Designing a minibinder for a uracil DNA glycosylase superfamily protein

How can a small helical protein grip a surface where greasy side chains lie among charged ones? It must cover the nonpolar patches while leaving nearby polar groups with partners or access to water. Here that surface belongs to a uracil DNA glycosylase superfamily protein from Gammaproteobacteria. All structures and binding effects below are computed, and none is measured.

Target: MKTLPISAAGFGDTTAGIRVYIANRPPMAEYADLVTMQPLHSGETELINRACGNGWRKVFNVYAKLLFALDTKQFAFTQHAGSWQQYRDQYLLQAGSNTALMFSMPELQPAKGAVHIIAGRTHAKALLEAGLPAQLSWLNNEFAVDKHNRLLVCPYFDYRQLNNEKLAFLARLIGALDEAQ

Starting binder: MSKKIDKTIISLLKPLIKQIKKAKAKDAQQVTTRLKILKNFAKDSKNPKIKKLKKQAEKAYDKFVKKNLS

Co-folded model of the target and the binder:
């Protein structure tokens, strides 16, 4: 298990409103020592796909599909894109997207309002063992919620594990974080 | 729109009901939080099975609270 960076490290905006956490970065020299947030440029997701294979293509595709499943009255991520493919290629994880893909420990600051999504139960358990101060309520073996910290756990970003129905459910969980209870 | 996740809601409610019926006082936070979340997803459902499961979960929870928490 790799040592988790102390400071925020990942792709996308430093102040992203939605942050997805995965265990491993793309195995490319350009990212080996990344210790900060780095917005992607147009075409960079395709370069990662070509260099690292379909697993990464699925991560970017599922991420874009998730954002397209969000309630557009509540979230504006996709308002300028006609399709999830256009969003993936032109906006996702780029500067100004308000999205991030994180390779570091979540910084849980509820007052700042970011949504944190840990993709995969195994990664969530590893983060808890490393000291993540979360109080997860598991809905099943795949999904968990910590509403106070605006934190969710879901299956890994892979079509087999996070199919369209589960992706719609995840989108509803995200929306529910802002509901009064 | 709610039909899109009905199978998922059903798959979550059935195990929750079983969990509540076997729950002890130490499980209170977990079962309370799970029920609160799933009730929110089920509250406006027109699916008869979801309506029935929601009522069953609420009934089981009320018994749990009376037996273990009051």
């Amino acid at each position: 298990m790799k040592t988790l960076p102390i400071s925020a490290a990942g792709f996308g905006d430093t102040t992203a409103g939605i942050r997805v956490y995965i265990a491993n970065r793309p195995p490319m020299a350009e990212y080996a020592d990344l210790v900060t947030m780095q917005p992607l440029h147009s075409g960079e997701t395709e370069l990662i796909n070509r260099a690292c294979g379909n697993g990464w293509r699925k991560v970017f595709n599922v991420y874009a599909k998730l954002l397209f499943a969000l309630d557009t009255k509540q979230f504006a991520f996709t308002q300028h894109a006609g399709s999830w493919q256009q969003y993936r290629d032109q906006y996702l994880l780029q500067a100004g997207s308000n999205t991030a893909l994180m390779f570091s420990m979540p910084e849980l600051q509820p007052a700042k309002g970011a949504v944190h999504i840990i993709a995969g139960r195994t990664h969530a358990k590893a983060l808890l063992e490393a000291g993540l101060p979360a109080q997860l309520s598991w809905l099943n073996n795949e999904f968990a919620v910590d509403k106070h910290n605006r934190l969710l756990v879901c299956p890994y970003f892979d079509y087999r594990q996070l199919n369209n129905e589960k992706l719609a459910f995840l989108a509803r969980l995200i929306g529910a974080l802002d509901e009064a209870q | 729109m709610s039909k899109k996740i009905d199978k998922t809601i059903i798959s979550l409610l059935k195990p929750l009901i079983k969990q509540i019926k076997k729950a002890k006082a130490k499980d209170a936070q977990q079962v309370t939080t799970r029920l609160k979340i799933l009730k929110n997803f089920a509250k406006d459902s027109k699916n008869p099975k979801i309506k029935k499961l929601k009522k069953q979960a609420e009934k089981a929870y009320d018994k749990f609270v009376k037996k273990n928490l009051s």

Residues numbered above 100 belong to the target, and all mutations are in the 70-residue binder. Each trial modifies the baseline, the best design up to that point.

Problem: Would you expect Ser2Lys, Lys7Leu and Phe41Trp to loosen the binder's hold?

Solution: Yes, the predicted hold is far looser, and no reliable pose emerges. In the baseline, Ser2 grazes Arg172, Lys7 meets Glu165, and Phe41, on the second helix, rests against Phe169, Arg172 and Leu173. Tryptophan may crowd that spot, though its effect is not isolated.

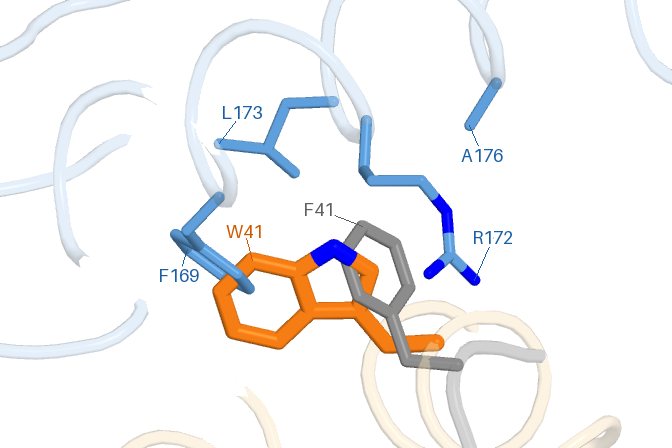
Phe41Trp laid onto the earlier pose near Phe169, Arg172 and Leu173, with the old side chain gray, the new one orange and target residues blue. In every panel, a dashed line is a polar contact in that particular model; some don't hold up in repeat predictions, and the text doesn't count them.

Problem: Does the binder bind better with Lys4Gly and Ile5Glu?

Solution: No, predicted binding is worse, and the placement is uncertain. Both original loop residues lean on Ala168, and Ile5 also covers Phe169 and Arg172. Removing one side chain and charging the other plausibly spoils this nonpolar contact.

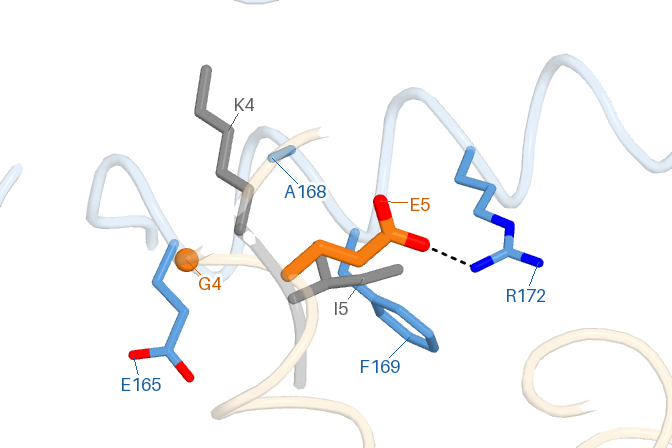
Lys4Gly and Ile5Glu beside Ala168, Phe169 and Arg172.

Problem: What is the call on Lys36Gln and Asn40Trp: keep, cut or indifferent?

Solution: Indifferent; predicted binding is flat. On the second helix, Trp40 retains asparagine's hydrogen bond to Glu179 and spreads over Arg172 and Ala176, while position 36 loses a faint touch on Gln181. The added contact brings no evident gain.

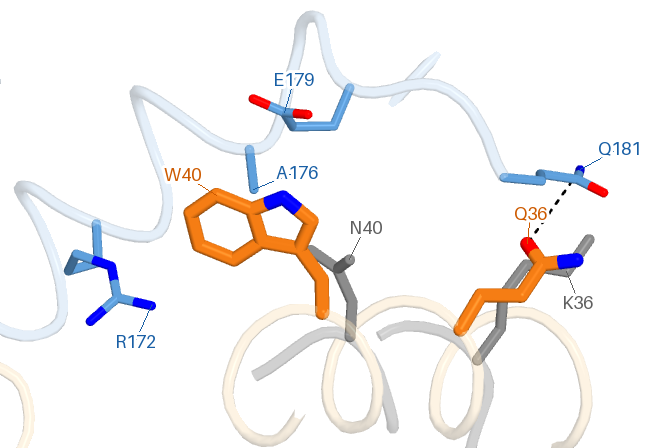
Lys36Gln and Asn40Trp near Arg172, Ala176, Glu179 and Gln181.

Problem: Is the binder weaker or stronger with Arg34Gln and Asn47Asp?

Solution: Weaker, by prediction, with no dependable pose. Arg34, on the second helix, lies against Leu139 and hydrogen-bonds to its backbone, whereas loop residue Asn47 has no lasting contact. Either mutation could be responsible.

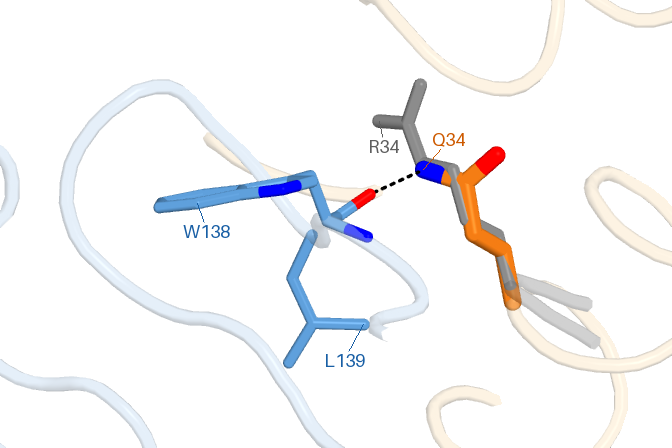
Arg34Gln beside Trp138 and Leu139.

Problem: Were the binder to carry Arg34Gln and Phe41Val, how would it fare?

Solution: Likely far better, and this becomes the baseline. Gln34 hydrogen-bonds to the backbone of Trp138 instead of Leu139. Val41 gives up Leu173 but keeps Phe169 and Arg172. Binder residues 40 and 41 gain backbone hydrogen bonds to Arg172, and Lys43 pairs with Glu179 as Asn40 releases it. Since Arg34Gln also appears in the preceding loss, the smaller valine may be what lets the helix settle, although it is never tested alone.

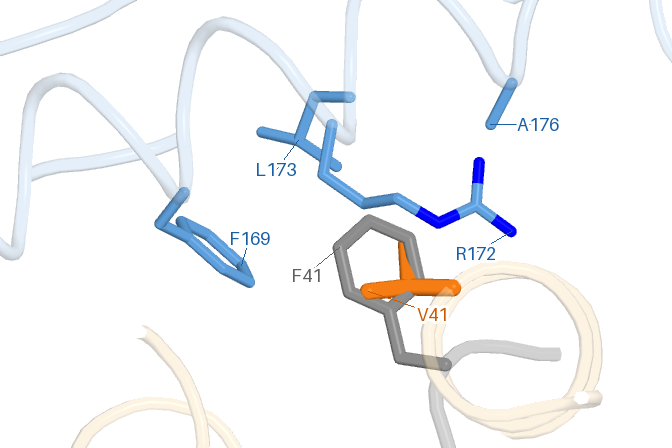
Phe41Val near Phe169, Arg172 and Leu173.

Problem: Should Lys7Ile and Lys43Glu be expected to loosen the hold?

Solution: Yes, sharply so in the model. Ile7, on the first helix, only skims Glu165, where lysine sat snugly. At loop position 43, a salt bridge to Glu179 becomes a meeting of negative charges. Both mutations remove a positive charge near a target acid, which probably hurts.

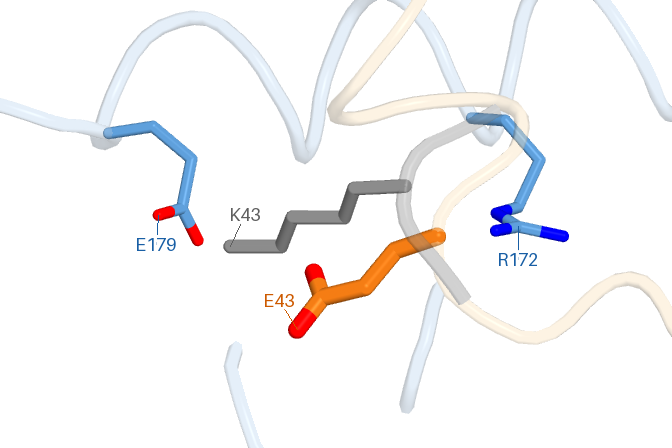
Lys43Glu near Arg172 and Glu179.

Problem: Do Gln30Asp, Lys36Gln and Asn40Trp improve binding?

Solution: Yes, predicted binding is better, and all three enter the baseline. Asp30 gives a previously idle position on the second helix a hydrogen bond to Ser137. Trp40 covers Arg172, Gly175, Ala176, Glu179 and Ala180, while Gln36 stays peripheral. Binder Asp44 gains a salt bridge to Arg172, as Lys43 loses its own to Glu179. The mutations at 36 and 40 are neutral in the earlier trial, so the gain may reflect Asp30, the altered baseline, or both.

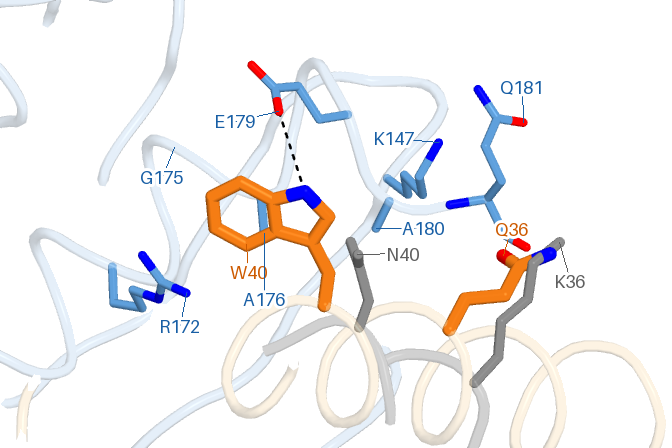
Lys36Gln and Asn40Trp near Arg172, Gly175, Ala176, Glu179 and Ala180.

Problem: Keep, cut or indifferent: Ile5Trp, Trp40Glu and Asp44Gln?

Solution: Cut; predicted binding falls steeply and the pose is unresolved. All three original residues engage Arg172. The mutations add bulk at position 5, remove the broad ring at 40 and neutralize the salt-bridging acid at 44, any of which could matter.

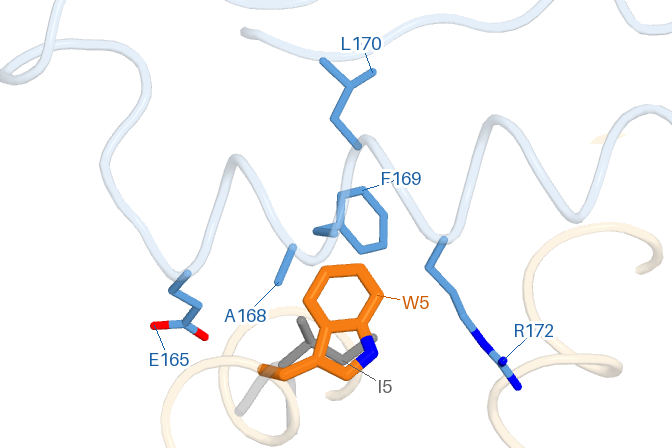
Ile5Trp laid onto the earlier pose near Ala168, Phe169 and Arg172.

Problem: Do Asp30Phe and Ile37Lys make the binder weaker or stronger?

Solution: Much weaker in the prediction, which finds no trustworthy placement. Phenylalanine cannot reproduce the aspartate's hydrogen bond to Ser137. Lysine puts a charge where Ile37, on the second helix, meets nonpolar Val145, a likely mismatch.

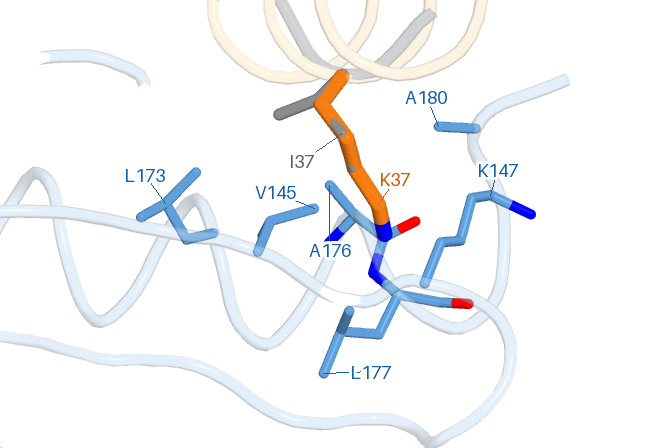
Ile37Lys laid onto the earlier pose near Val145, Lys147 and Leu173.

Problem: How would a binder with Pro15Lys and Thr33Val compare with the baseline?

Solution: Likely on par. Lys15 reaches Leu139 and Asn140 from the first helix, where proline has no stable contact. Val33 merely brushes Ser137, which threonine sits against. The gain and loss may cancel.

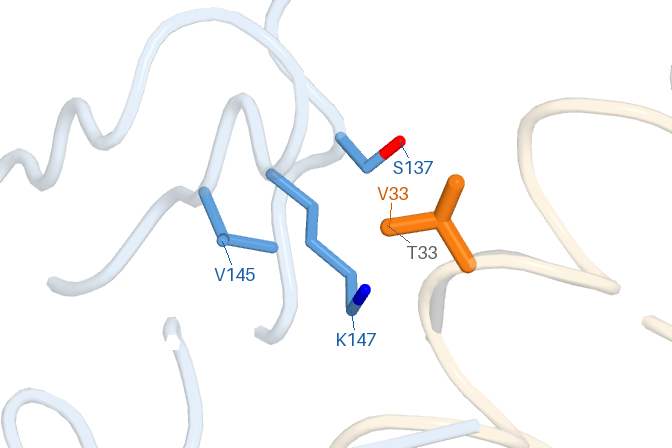
Thr33Val near Ser137, Val145 and Lys147.

Problem: Would you expect Ile5Met and Gln36Ser to loosen the hold?

Solution: No, the modelled hold is about the same. Met5 leaves Arg172 but still covers Ala168 and Phe169, and Ser36 remains marginal. A flexible nonpolar side chain appears tolerable at position 5.

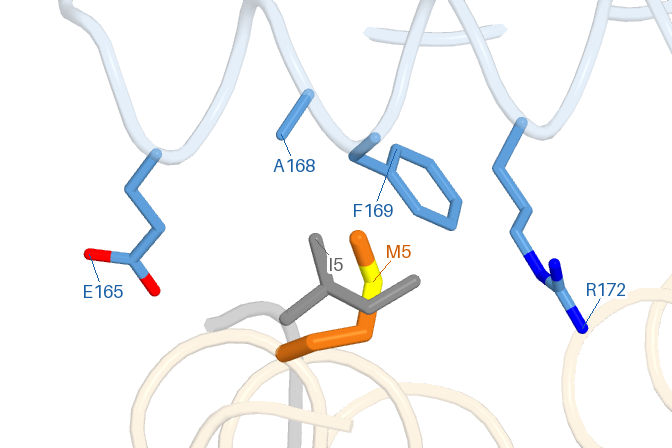
Ile5Met near Ala168, Phe169 and Arg172.

Problem: Is binding better with Lys4Arg, Ile5Ala and Gln36Asn?

Solution: No, it is predicted to be worse. Arg4 adds contact with Glu165, Asn36 just reaches Gln181, and Ala5 keeps isoleucine's partners with less surface to offer. Trp40 loses its grip on Arg172, which may contribute.

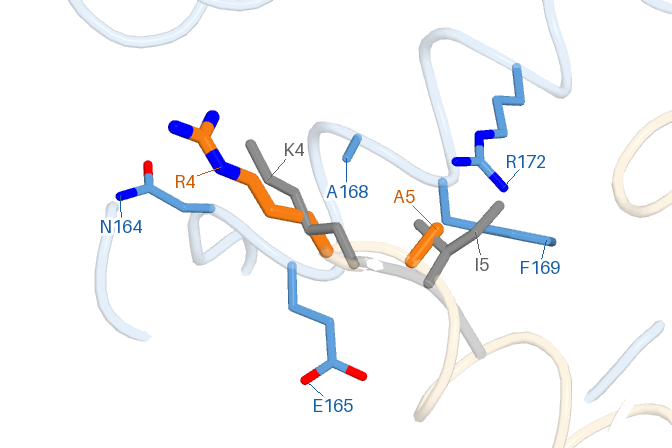
Lys4Arg and Ile5Ala near Glu165, Ala168, Phe169 and Arg172.

Problem: What is the call on Ile5Leu and Leu12Tyr?

Solution: Cut; computed binding worsens greatly. Leu5 loses Arg172, but so does the tolerated methionine. Suspicion therefore falls on the first helix, where Tyr12 gains a hydrogen bond to Asn140 but abandons the nonpolar contact Leu12 makes with Leu139.

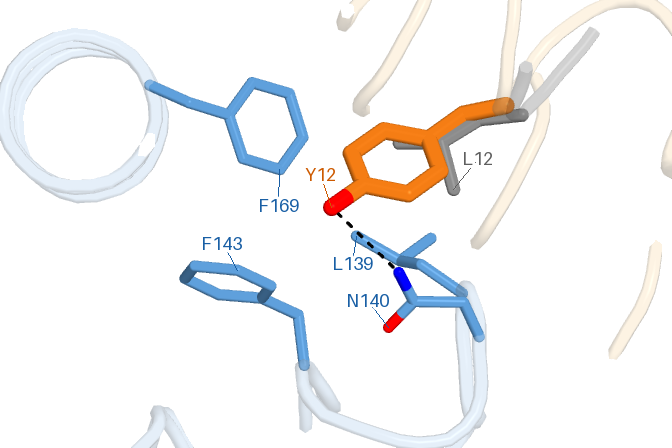
Leu12Tyr near Leu139, Asn140 and Phe169.

Problem: Weaker or stronger: the binder with Gln36Trp, Val41Glu and Lys43Gln?

Solution: Far weaker, as modelled. Trp36 settles against Lys147, Ala176 and Gln181, Glu41 forms a salt bridge with Arg172, and Gln43 removes a like charge near that arginine. These apparent gains may be outweighed by burying an acid beside Phe169, or by Ile5 and Trp40 no longer lying against Arg172.

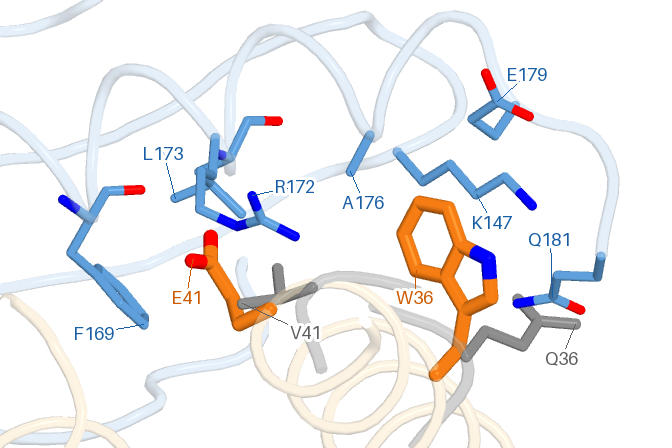
Gln36Trp and Val41Glu near Lys147, Phe169, Arg172 and Gln181.

Problem: With Ile5Ala and Leu38Met, how would the binder fare?

Solution: Likely worse than the baseline. Met38, on the second helix, presses against Phe169 more fully than leucine, but Ala5 and Trp40 both lose Arg172. Both alanine variants fall behind, suggesting that position 5 benefits from more bulk.

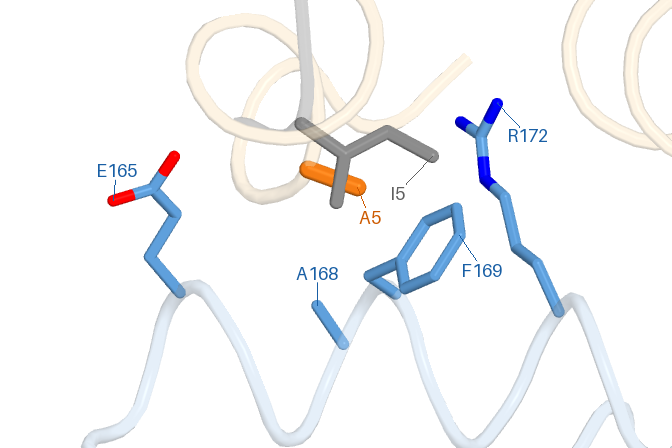
Ile5Ala near Ala168, Phe169 and Arg172.

Problem: Would Ile5Val, Gln34Glu and Gln36Ile loosen the hold?

Solution: Yes, the predicted hold is much looser. Val5 and Trp40 slip off Arg172, while Ile36 gains firmer contact with Ala180 and Gln181. Glu34 still lies against Leu139, where its charge may be unwelcome. The contacts do not single out a cause.

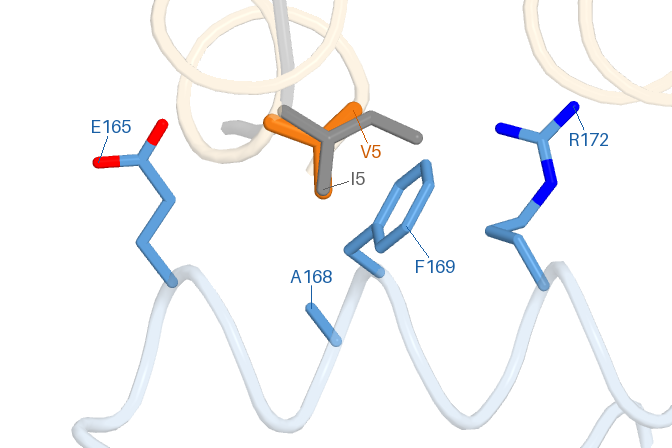
Ile5Val near Ala168, Phe169 and Arg172.

The best design overall carries Gln30Asp, Arg34Gln, Lys36Gln, Asn40Trp and Phe41Val. It is predicted to bind far better than the start, with a confidently modelled interface.

Final binder: MSKKIDKTIISLLKPLIKQIKKAKAKDAQDVTTQLQILKWVAKDSKNPKIKKLKKQAEKAYDKFVKKNLS

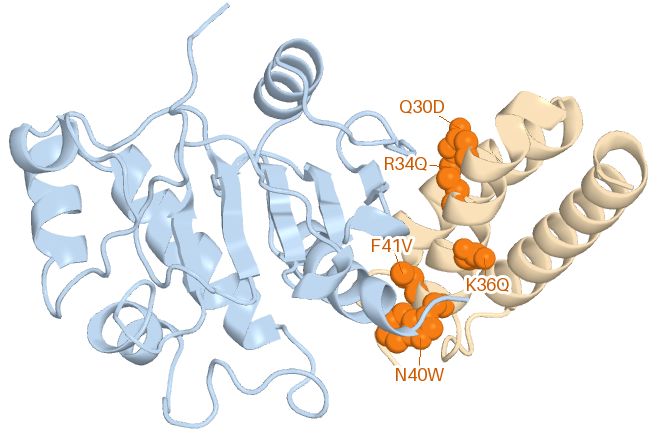
The final complex, with the target pale blue, the binder pale orange and side chains that differ from the start as orange spheres.

What does this target want? The predictions favor a nonpolar core on the binder: isoleucine or methionine at 5 over Ala168 and Phe169, leucine at 12 between Leu139 and Phe169, isoleucine at 37 against Val145, and compact valine at 41. Around it, they favor Thr8 hydrogen-bonding to Glu165, Asp30 to Ser137, neutral Gln34 beside Leu139, Trp40 across the helix from Arg172 to Ala180, and Asp44 pairing with Arg172.

They disfavor charges in that core, large aromatic residues at 5, 12 or 41, very small ones at 5, and an acid at 43 facing Glu179. Because the mutations come in groups, each preference remains an inference.